Q: The target is a TlpA family protein disulfide reductase from Myxococcia.

Target sequence: MRALFPVGAVVWALAASCGAGQGAAASLGPASDFSLRTTDGETFRMGDHLGREVIVMSFWTSYCPSCRNELQALQGLYEELSGAGLLVLAVALDAPETVADVRTVSRRLGFTFPVLLDEESRVAALYNPRAATPFTVLIDGSGRRVWAHEGFVPGDFEELEAKVRALLAERAAGVVEGAGDR

Starting minibinder: MSKEYYERKYKKTLKKYEKLKKKLKRERRRGLRPNDDPRVRRDYHRLNRLRSKLQAYIYALEQFA

Backbone model:
Amino acid sequence: MRALFPVGAVVWALAASCGAGQGAAASLGPASDFSLRTTDGETFRMGDHLGREVIVMSFWTSYCPSCRNELQALQGLYEELSGAGLLVLAVALDAPETVADVRTVSRRLGFTFPVLLDEESRVAALYNPRAATPFTVLIDGSGRRVWAHEGFVPGDFEELEAKVRALLAERAAGVVEGAGDR
Amino acid sequence: MSKEYYERKYKKTLKKYEKLKKKLKRERRRGLRPNDDPRVRRDYHRLNRLRSKLQAYIYALEQFA
Repeated sequence: MRALFPVGAVVWALAASCGAGQGAAASLGPASDFSLRTTDGETFRMGDHLGREVIVMSFWTSYCPSCRNELQALQGLYEELSGAGLLVLAVALDAPETVADVRTVSRRLGFTFPVLLDEESRVAALYNPRAATPFTVLIDGSGRRVWAHEGFVPGDFEELEAKVRALLAERAAGVVEGAGDR
Repeated sequence: MSKEYYERKYKKTLKKYEKLKKKLKRERRRGLRPNDDPRVRRDYHRLNRLRSKLQAYIYALEQFA
């Protein structure tokens, strides 16, 4: 049985739906696995984190001012909540001509979360087929995509933060219940 | 959608991508940067959109292999 939809087609449809509906109730489906290089040359494997952390994926470029603003706010949240199970991933869409700037900007702005290089748009095609920046995807502790948002205007970060905190609370409740199940 | 549909879309999109890539390479040699010029920045954004579409068409075509 072909249980699931073509990845590219599903991602296009979901991204359009999420932008229009703010559909927290509409399931966006399971998050796709992938591997990318970090700015430090290490390999990041998404499969090591799906079903464990609450994950914020932020698609950006080194030359996008509003992307940098969102990531600076996310850095503050990451510092507060990484110990509680938050993972932030900054997925850079820079072409080879500007990819060196990704590390430079990340170091200047003090980012401590993983900064991933999607130079071939393999991850963008799965999660952000319009290659919008900034574009944010929220993944819950069970590895499901639960929210996506294009842009960064006043109020957007407060909404994202509230959702992150709710998902972390759900994750913590699930861990306690699972620990009681012998 | 058919395999032929995705092959046609891939081919058309690839032509647009390569043309824009060449334009941006020339502009970069002239010192034009997306950090400094909003029109250059929009063209880099368009390049990224085309690349993502190309990859999405590759994924779709893999379903027919």

A: All structures and binding outcomes here are computed predictions rather than measurements.

Q: What happens with tyrosine in place of the binder's Asn48 and alanine in place of Ser52?

A: This variant is predicted to bind worse. Asn48 and Ser52 hydrogen-bond to the target backbone at Leu93 and Pro129, respectively, and both bonds disappear. The tyrosine bonds instead to target Tyr63 and the Ala95 backbone, but the alanine makes only faint contact, and binder Gln55 loses target Ser121 and Ala125. The losses apparently outweigh the gains.

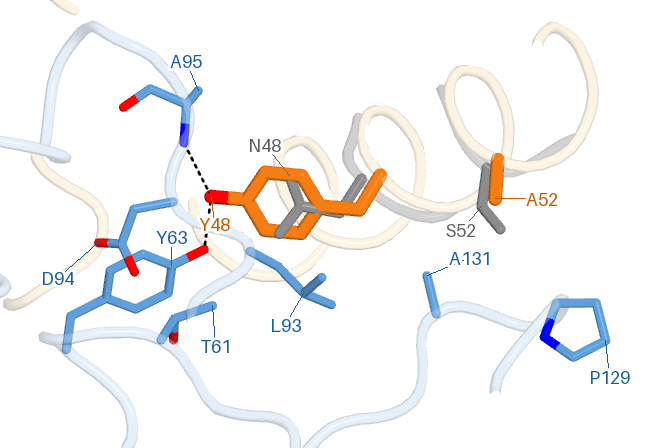
Tyrosine at binder position 48 and alanine at 52 near target Tyr63, Leu93 and Pro129, with old side chains gray, new ones orange and target residues blue. These views use one predicted model apiece and draw its polar contacts as dashes; the text follows the consensus of the predictions, so the two can differ.

Q: And methionine in place of Pro34, with phenylalanine in place of Tyr44?

A: Predicted affinity is far lower. Both original residues rest against target Tyr63 and Thr98, and the variant has no reliable docking arrangement. Proline's stiffening of the binder loop or tyrosine's hydroxyl could matter, but their effects can't be separated.

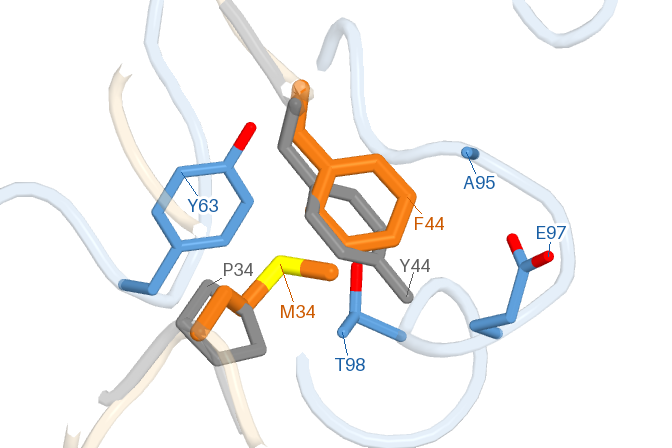
Methionine at binder position 34 and phenylalanine at 44, with target Tyr63 and Thr98.

Q: What about leucine in place of Pro34, lysine in place of Leu47 and asparagine in place of Gln55?

A: These swaps are expected to hurt badly, leaving the binder's placement uncertain. Besides removing the loop proline, they put a charge where Leu47 grazes target Ala95 and shorten a side chain that lies against target Ser121, Arg122 and Ala125. Any of them could be responsible.

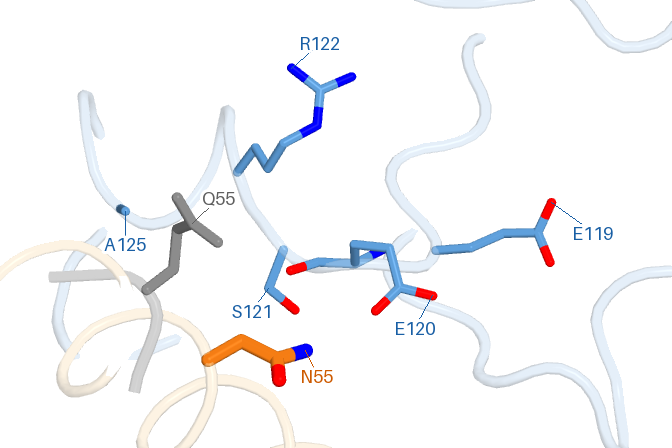
Asparagine in place of binder Gln55, with target Ser121, Arg122 and Ala125.

Q: How about phenylalanine in place of Ser52, arginine in place of Lys53 and glutamate in place of Gln63?

A: The variant greatly underperforms in silico, yielding no trustworthy complex. Of these positions in the binder's second helix, only Ser52 starts with a steady contact, its bond to the backbone of target Pro129. A bulky ring may not fit there.

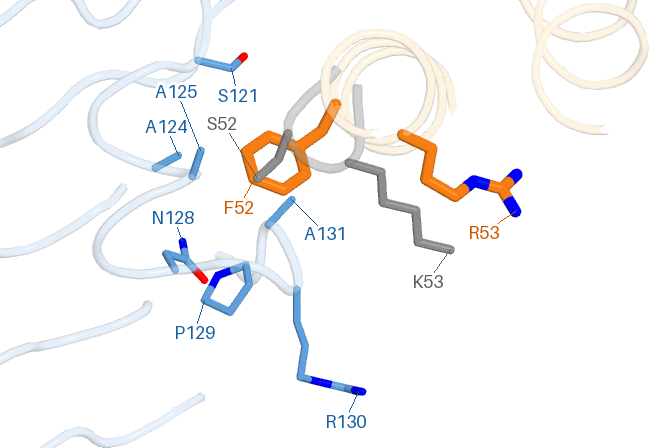
Phenylalanine at binder position 52 and arginine at 53, with target Ala125, Pro129 and Ala131.

Q: What does glutamine in place of Asn35 do, alongside aspartate in place of Tyr59?

A: The pair is expected to reduce affinity sharply, so the starting design remains the current lead. Asn35 sits in the loop against target Tyr63, while Tyr59 covers target Ala125 and Leu126 and bonds to the Arg122 backbone. The new contacts are uncertain, but a short, charged aspartate plausibly suits that nonpolar patch poorly.

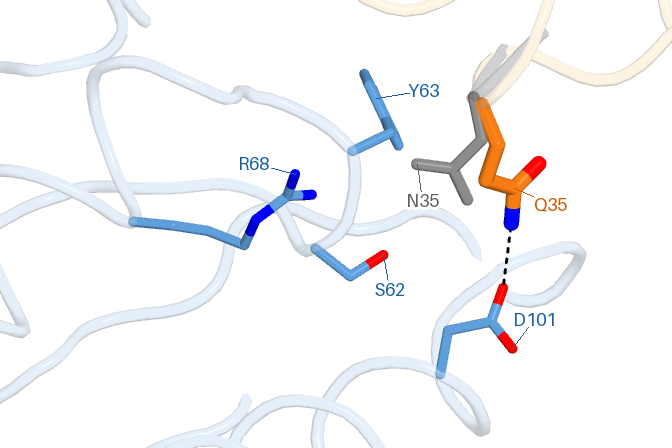
Glutamine in place of binder Asn35, with target Tyr63 and Asp101.

Q: Suppose the binder has methionine in place of Pro34, leucine in place of Asn35 and isoleucine in place of Arg49?

A: It is predicted to bind far worse and finds no convincing position. Pro34 and Asn35 both meet target Tyr63, whereas Arg49 only skims target Arg130 and Ala131. Suspicion falls on the loop, since this is another setback involving the proline.

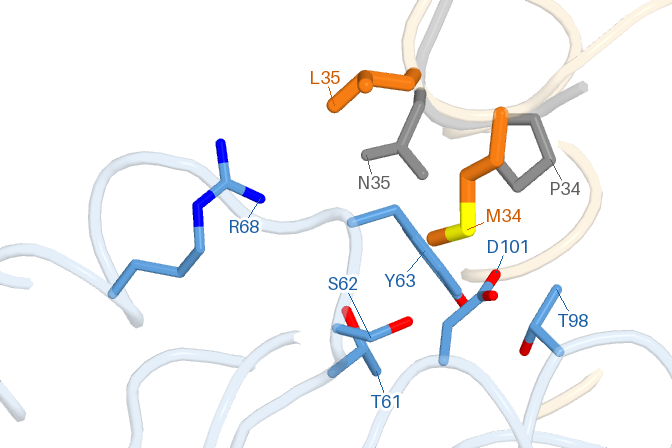
Methionine at binder position 34 and leucine at 35, overlaid on the earlier design's pose near target Tyr63, Thr98 and Asp101.

Q: And glutamine in place of Asn35, with valine in place of Ser52?

A: This variant is predicted to bind better and becomes the current lead. Valine trades serine's backbone bond for nonpolar contact with target Ala124, Ala125, Pro129 and Ala131, a patch that seems to suit a compact, branched side chain. The longer glutamine stays against target Tyr63 and reaches Asp101 with a hydrogen bond. Binder Arg28 also exchanges its backbone bond to target Glu97 for a salt bridge. Neither swap can take sole credit.

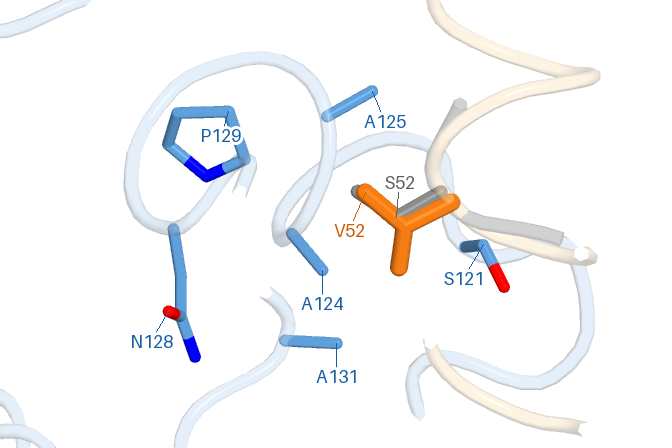
Valine in place of binder Ser52, with target Ala124, Ala125, Pro129 and Ala131.

Q: From there, what about histidine in place of Tyr44, glutamate in place of His45 and alanine in place of Lys53?

A: Together they are expected to enhance affinity, and all three join Gln35 and Val52 in the current lead. The contacts don't explain the gain. His44 keeps target Tyr63 but loses Thr98, Glu45 only brushes that tyrosine, and position 53 has no lasting contact either way. Binder Arg28 even loses its salt bridge.

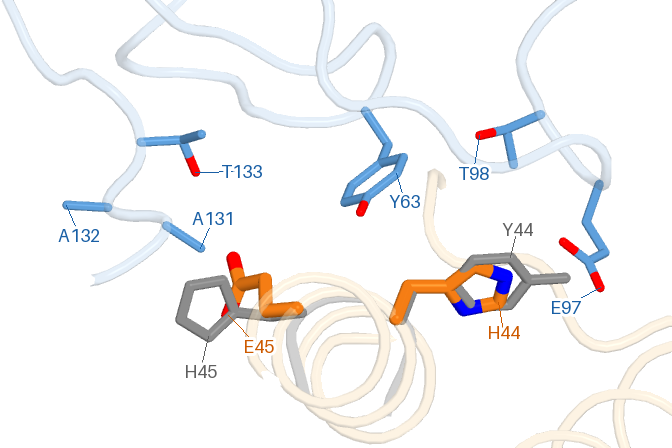
Histidine at binder position 44 and glutamate at 45, with target Tyr63, Thr98 and Thr133.

Q: How do isoleucine in place of Arg49 and isoleucine in place of Gln55 fare?

A: Predicted affinity is lower. Each keeps its target neighbors: Ala131 for position 49, and Ser121, Arg122 and Ala125 for position 55. However, binder Asn48 loses its hold on target Leu93, and binder Arg51 leaves target Ala95. The branched side chains may subtly alter how the helix sits.

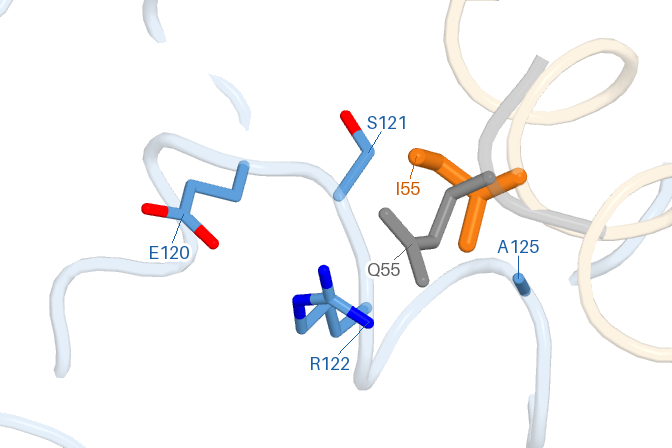
Isoleucine in place of binder Gln55, with target Ser121, Arg122 and Ala125.

Q: What comes of arginine in place of Pro34 and alanine in place of Val52?

A: The variant underperforms severely in silico, with no dependable bound structure. Alanine probably fills less of the target patch around Ala125 and Pro129 than valine does. Yet the proline beside target Tyr63 is also gone, which might be enough by itself.

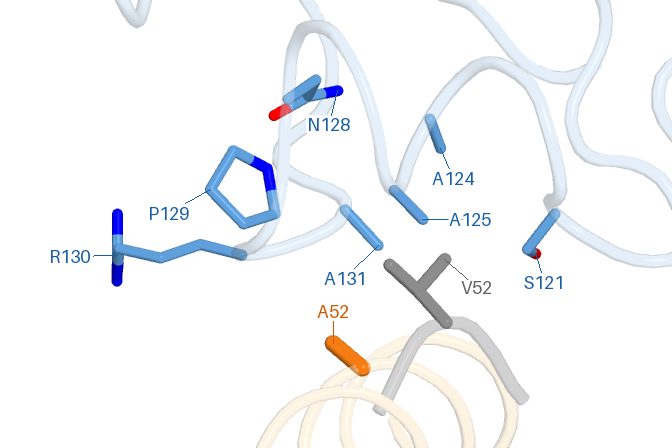
Alanine in place of binder Val52, with target Ala124, Ala125, Pro129 and Ala131.

Q: And tyrosine in place of Arg49, with arginine in place of Gln63?

A: Predicted affinity is about the same, so the current lead stays. Position 49 shifts its contact from target Ala131 to Arg130, while position 63 glances off target Val7 instead of Pro6. These look like even exchanges at the interface's edge.

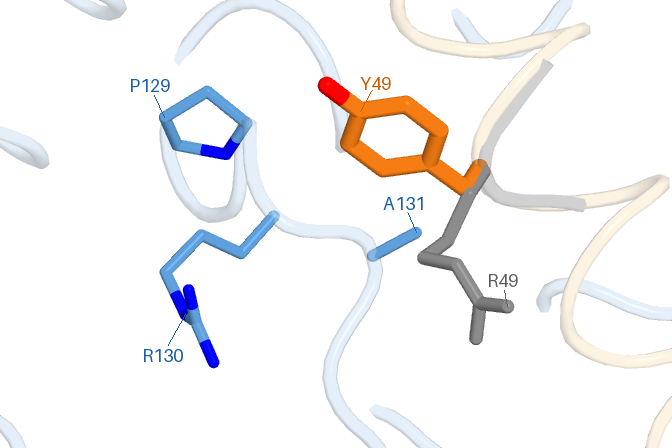
Tyrosine in place of binder Arg49, with target Pro129, Arg130 and Ala131.

Q: What about glutamine in place of Arg41, isoleucine in place of Ala56 and phenylalanine in place of Tyr59?

A: This variant is predicted to bind about equally well and isn't carried forward. Gln41 still meets target Tyr63, and Ile56 settles against target Ala125 and Pro129, where alanine made little contact. Phe59 keeps tyrosine's packing but lacks the hydroxyl to bond to target Arg122, and binder Gln35 loses target Tyr63 and Asp101. Gains and losses may cancel.

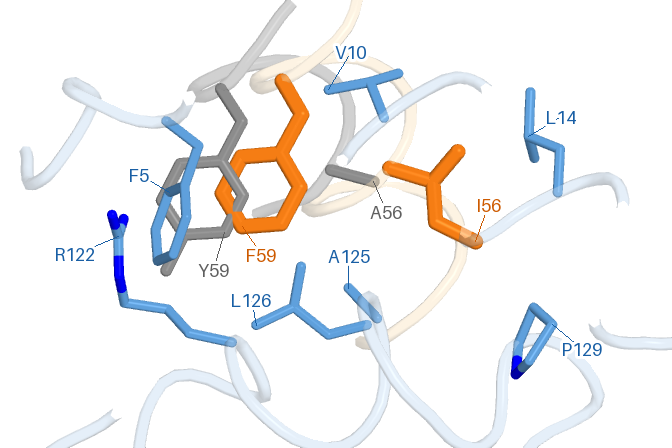
Phenylalanine at binder position 59 and isoleucine at 56, with target Arg122, Ala125, Leu126 and Pro129.

Q: How does lysine in place of Arg49 do, with aspartate in place of Gln63?

A: It roughly matches the current lead in silico, and neither swap is kept. Lys49 retains target Ala131 and adds a hydrogen bond to the Arg130 backbone, while Asp63 just grazes target Phe5. The added bond may be worth little in competition with water.

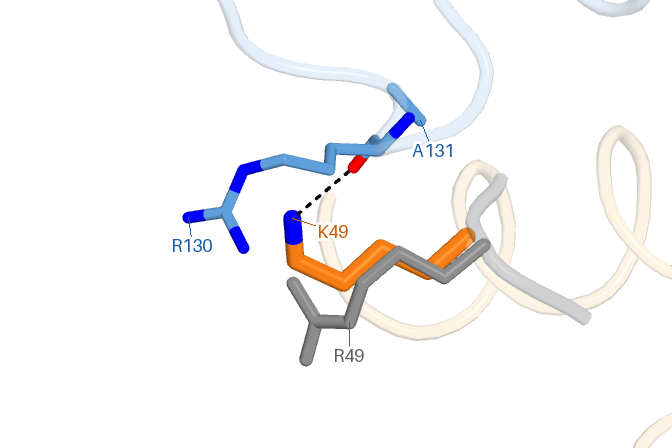
Lysine in place of binder Arg49, with target Arg130 and Ala131.

Q: And glutamine in place of Arg51, with aspartate in place of Ala56?

A: These are expected to hurt greatly, and no clear binding mode emerges. Arg51 bonds to the target backbone at Leu93 and Glu119, which the shorter glutamine may be unable to bridge. Aspartate meanwhile brings a charge close to the target's nonpolar Ala125. Either could account for the drop.

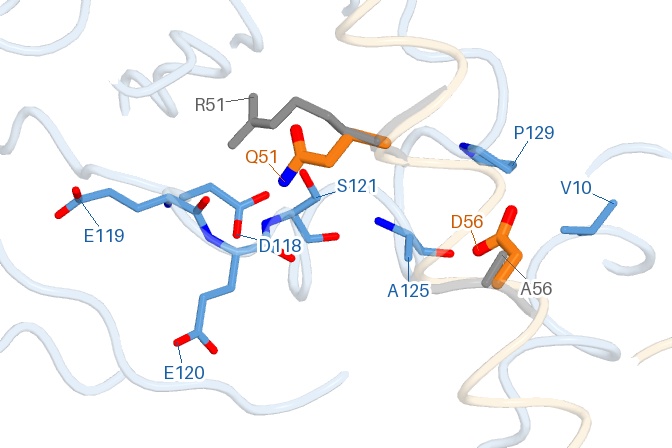
Glutamine at binder position 51 and aspartate at 56, overlaid on the earlier design's pose near target Glu119, Ala125 and Pro129.

Q: What happens with valine in place of Gln35, isoleucine in place of Arg41 and proline in place of Ala56?

A: Predicted affinity is much lower. Val35 and Ile41 both stay against target Tyr63, but valine can't make glutamine's bond to target Asp101. Pro56 has no stable contact, and nearby binder Tyr59 loses target Arg122 and Ala125. Proline lacks the backbone hydrogen that a helix needs, so it may distort this stretch.

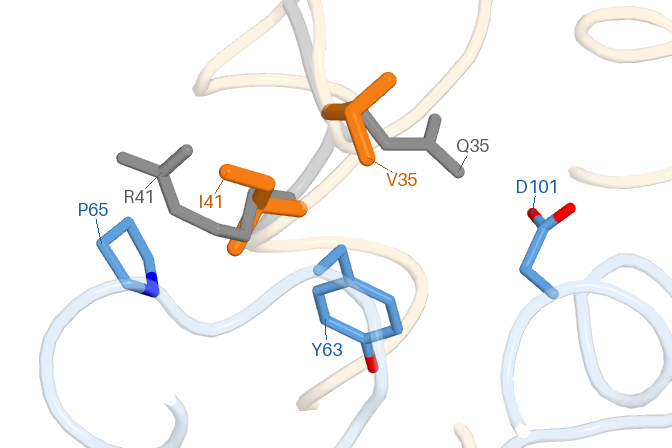
Valine at binder position 35 and isoleucine at 41, with target Tyr63, Pro65 and Asp101.

Q: How about asparagine in place of Tyr6, methionine in place of Tyr59 and leucine in place of Ala60?

A: They are expected to leave affinity essentially unchanged, and the current lead stands. Positions 6 and 60 have no consistent target contact before or after. Met59 still lies against target Arg122 and Leu126, though without the backbone bond or the Ala125 contact, and binder Arg28 regains its salt bridge to target Glu97. Nonpolar bulk at 59 may matter more than the hydroxyl.

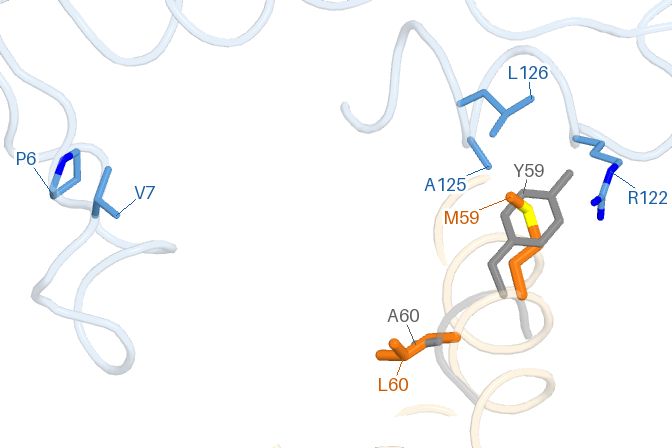
Methionine at binder position 59 and leucine at 60, with target Arg122, Ala125 and Leu126.

Q: Which design comes out best overall?

A: The one with glutamine in place of Asn35, histidine in place of Tyr44, glutamate in place of His45, valine in place of Ser52 and alanine in place of Lys53. It is predicted to bind far better than the start, with a confidently modelled interface.

Its sequence: MSKEYYERKYKKTLKKYEKLKKKLKRERRRGLRPQDDPRVRRDHERLNRLRVALQAYIYALEQFA

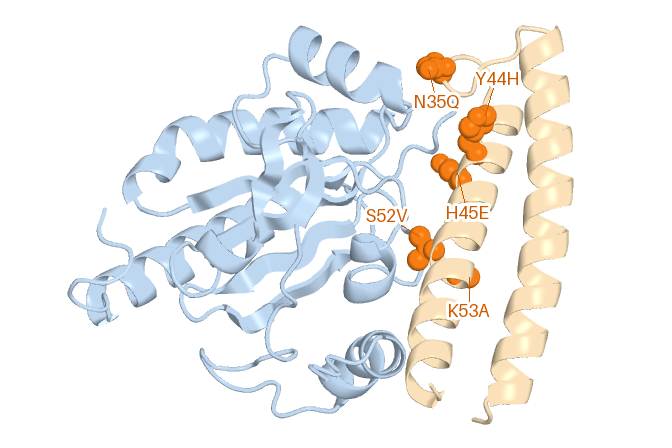
The whole final complex, with the target pale blue, the binder pale orange and side chains that differ from the start as orange spheres.

Q: So what does this target want from a binder?

A: The swaps all come in groups, so individual roles are inferences. The predictions favor surrounding target Tyr63 with binder Pro34, Gln35, Arg41 and His44, with the glutamine also reaching target Asp101. Along the binder's second helix, they favor side chains that bond to the target backbone: Asn48 to Leu93, and the long Arg51 to Leu93 and Glu119. Around target Ala125, they favor a compact nonpolar valine at binder position 52, glutamine at 55 and a large, mostly nonpolar residue at 59. Binder positions 49 and 63 appear more forgiving.

They disfavor variants that replace Pro34, shorten Arg51, put alanine or phenylalanine at 52, place aspartate at 56 or 59, or interrupt the helix with proline at 56.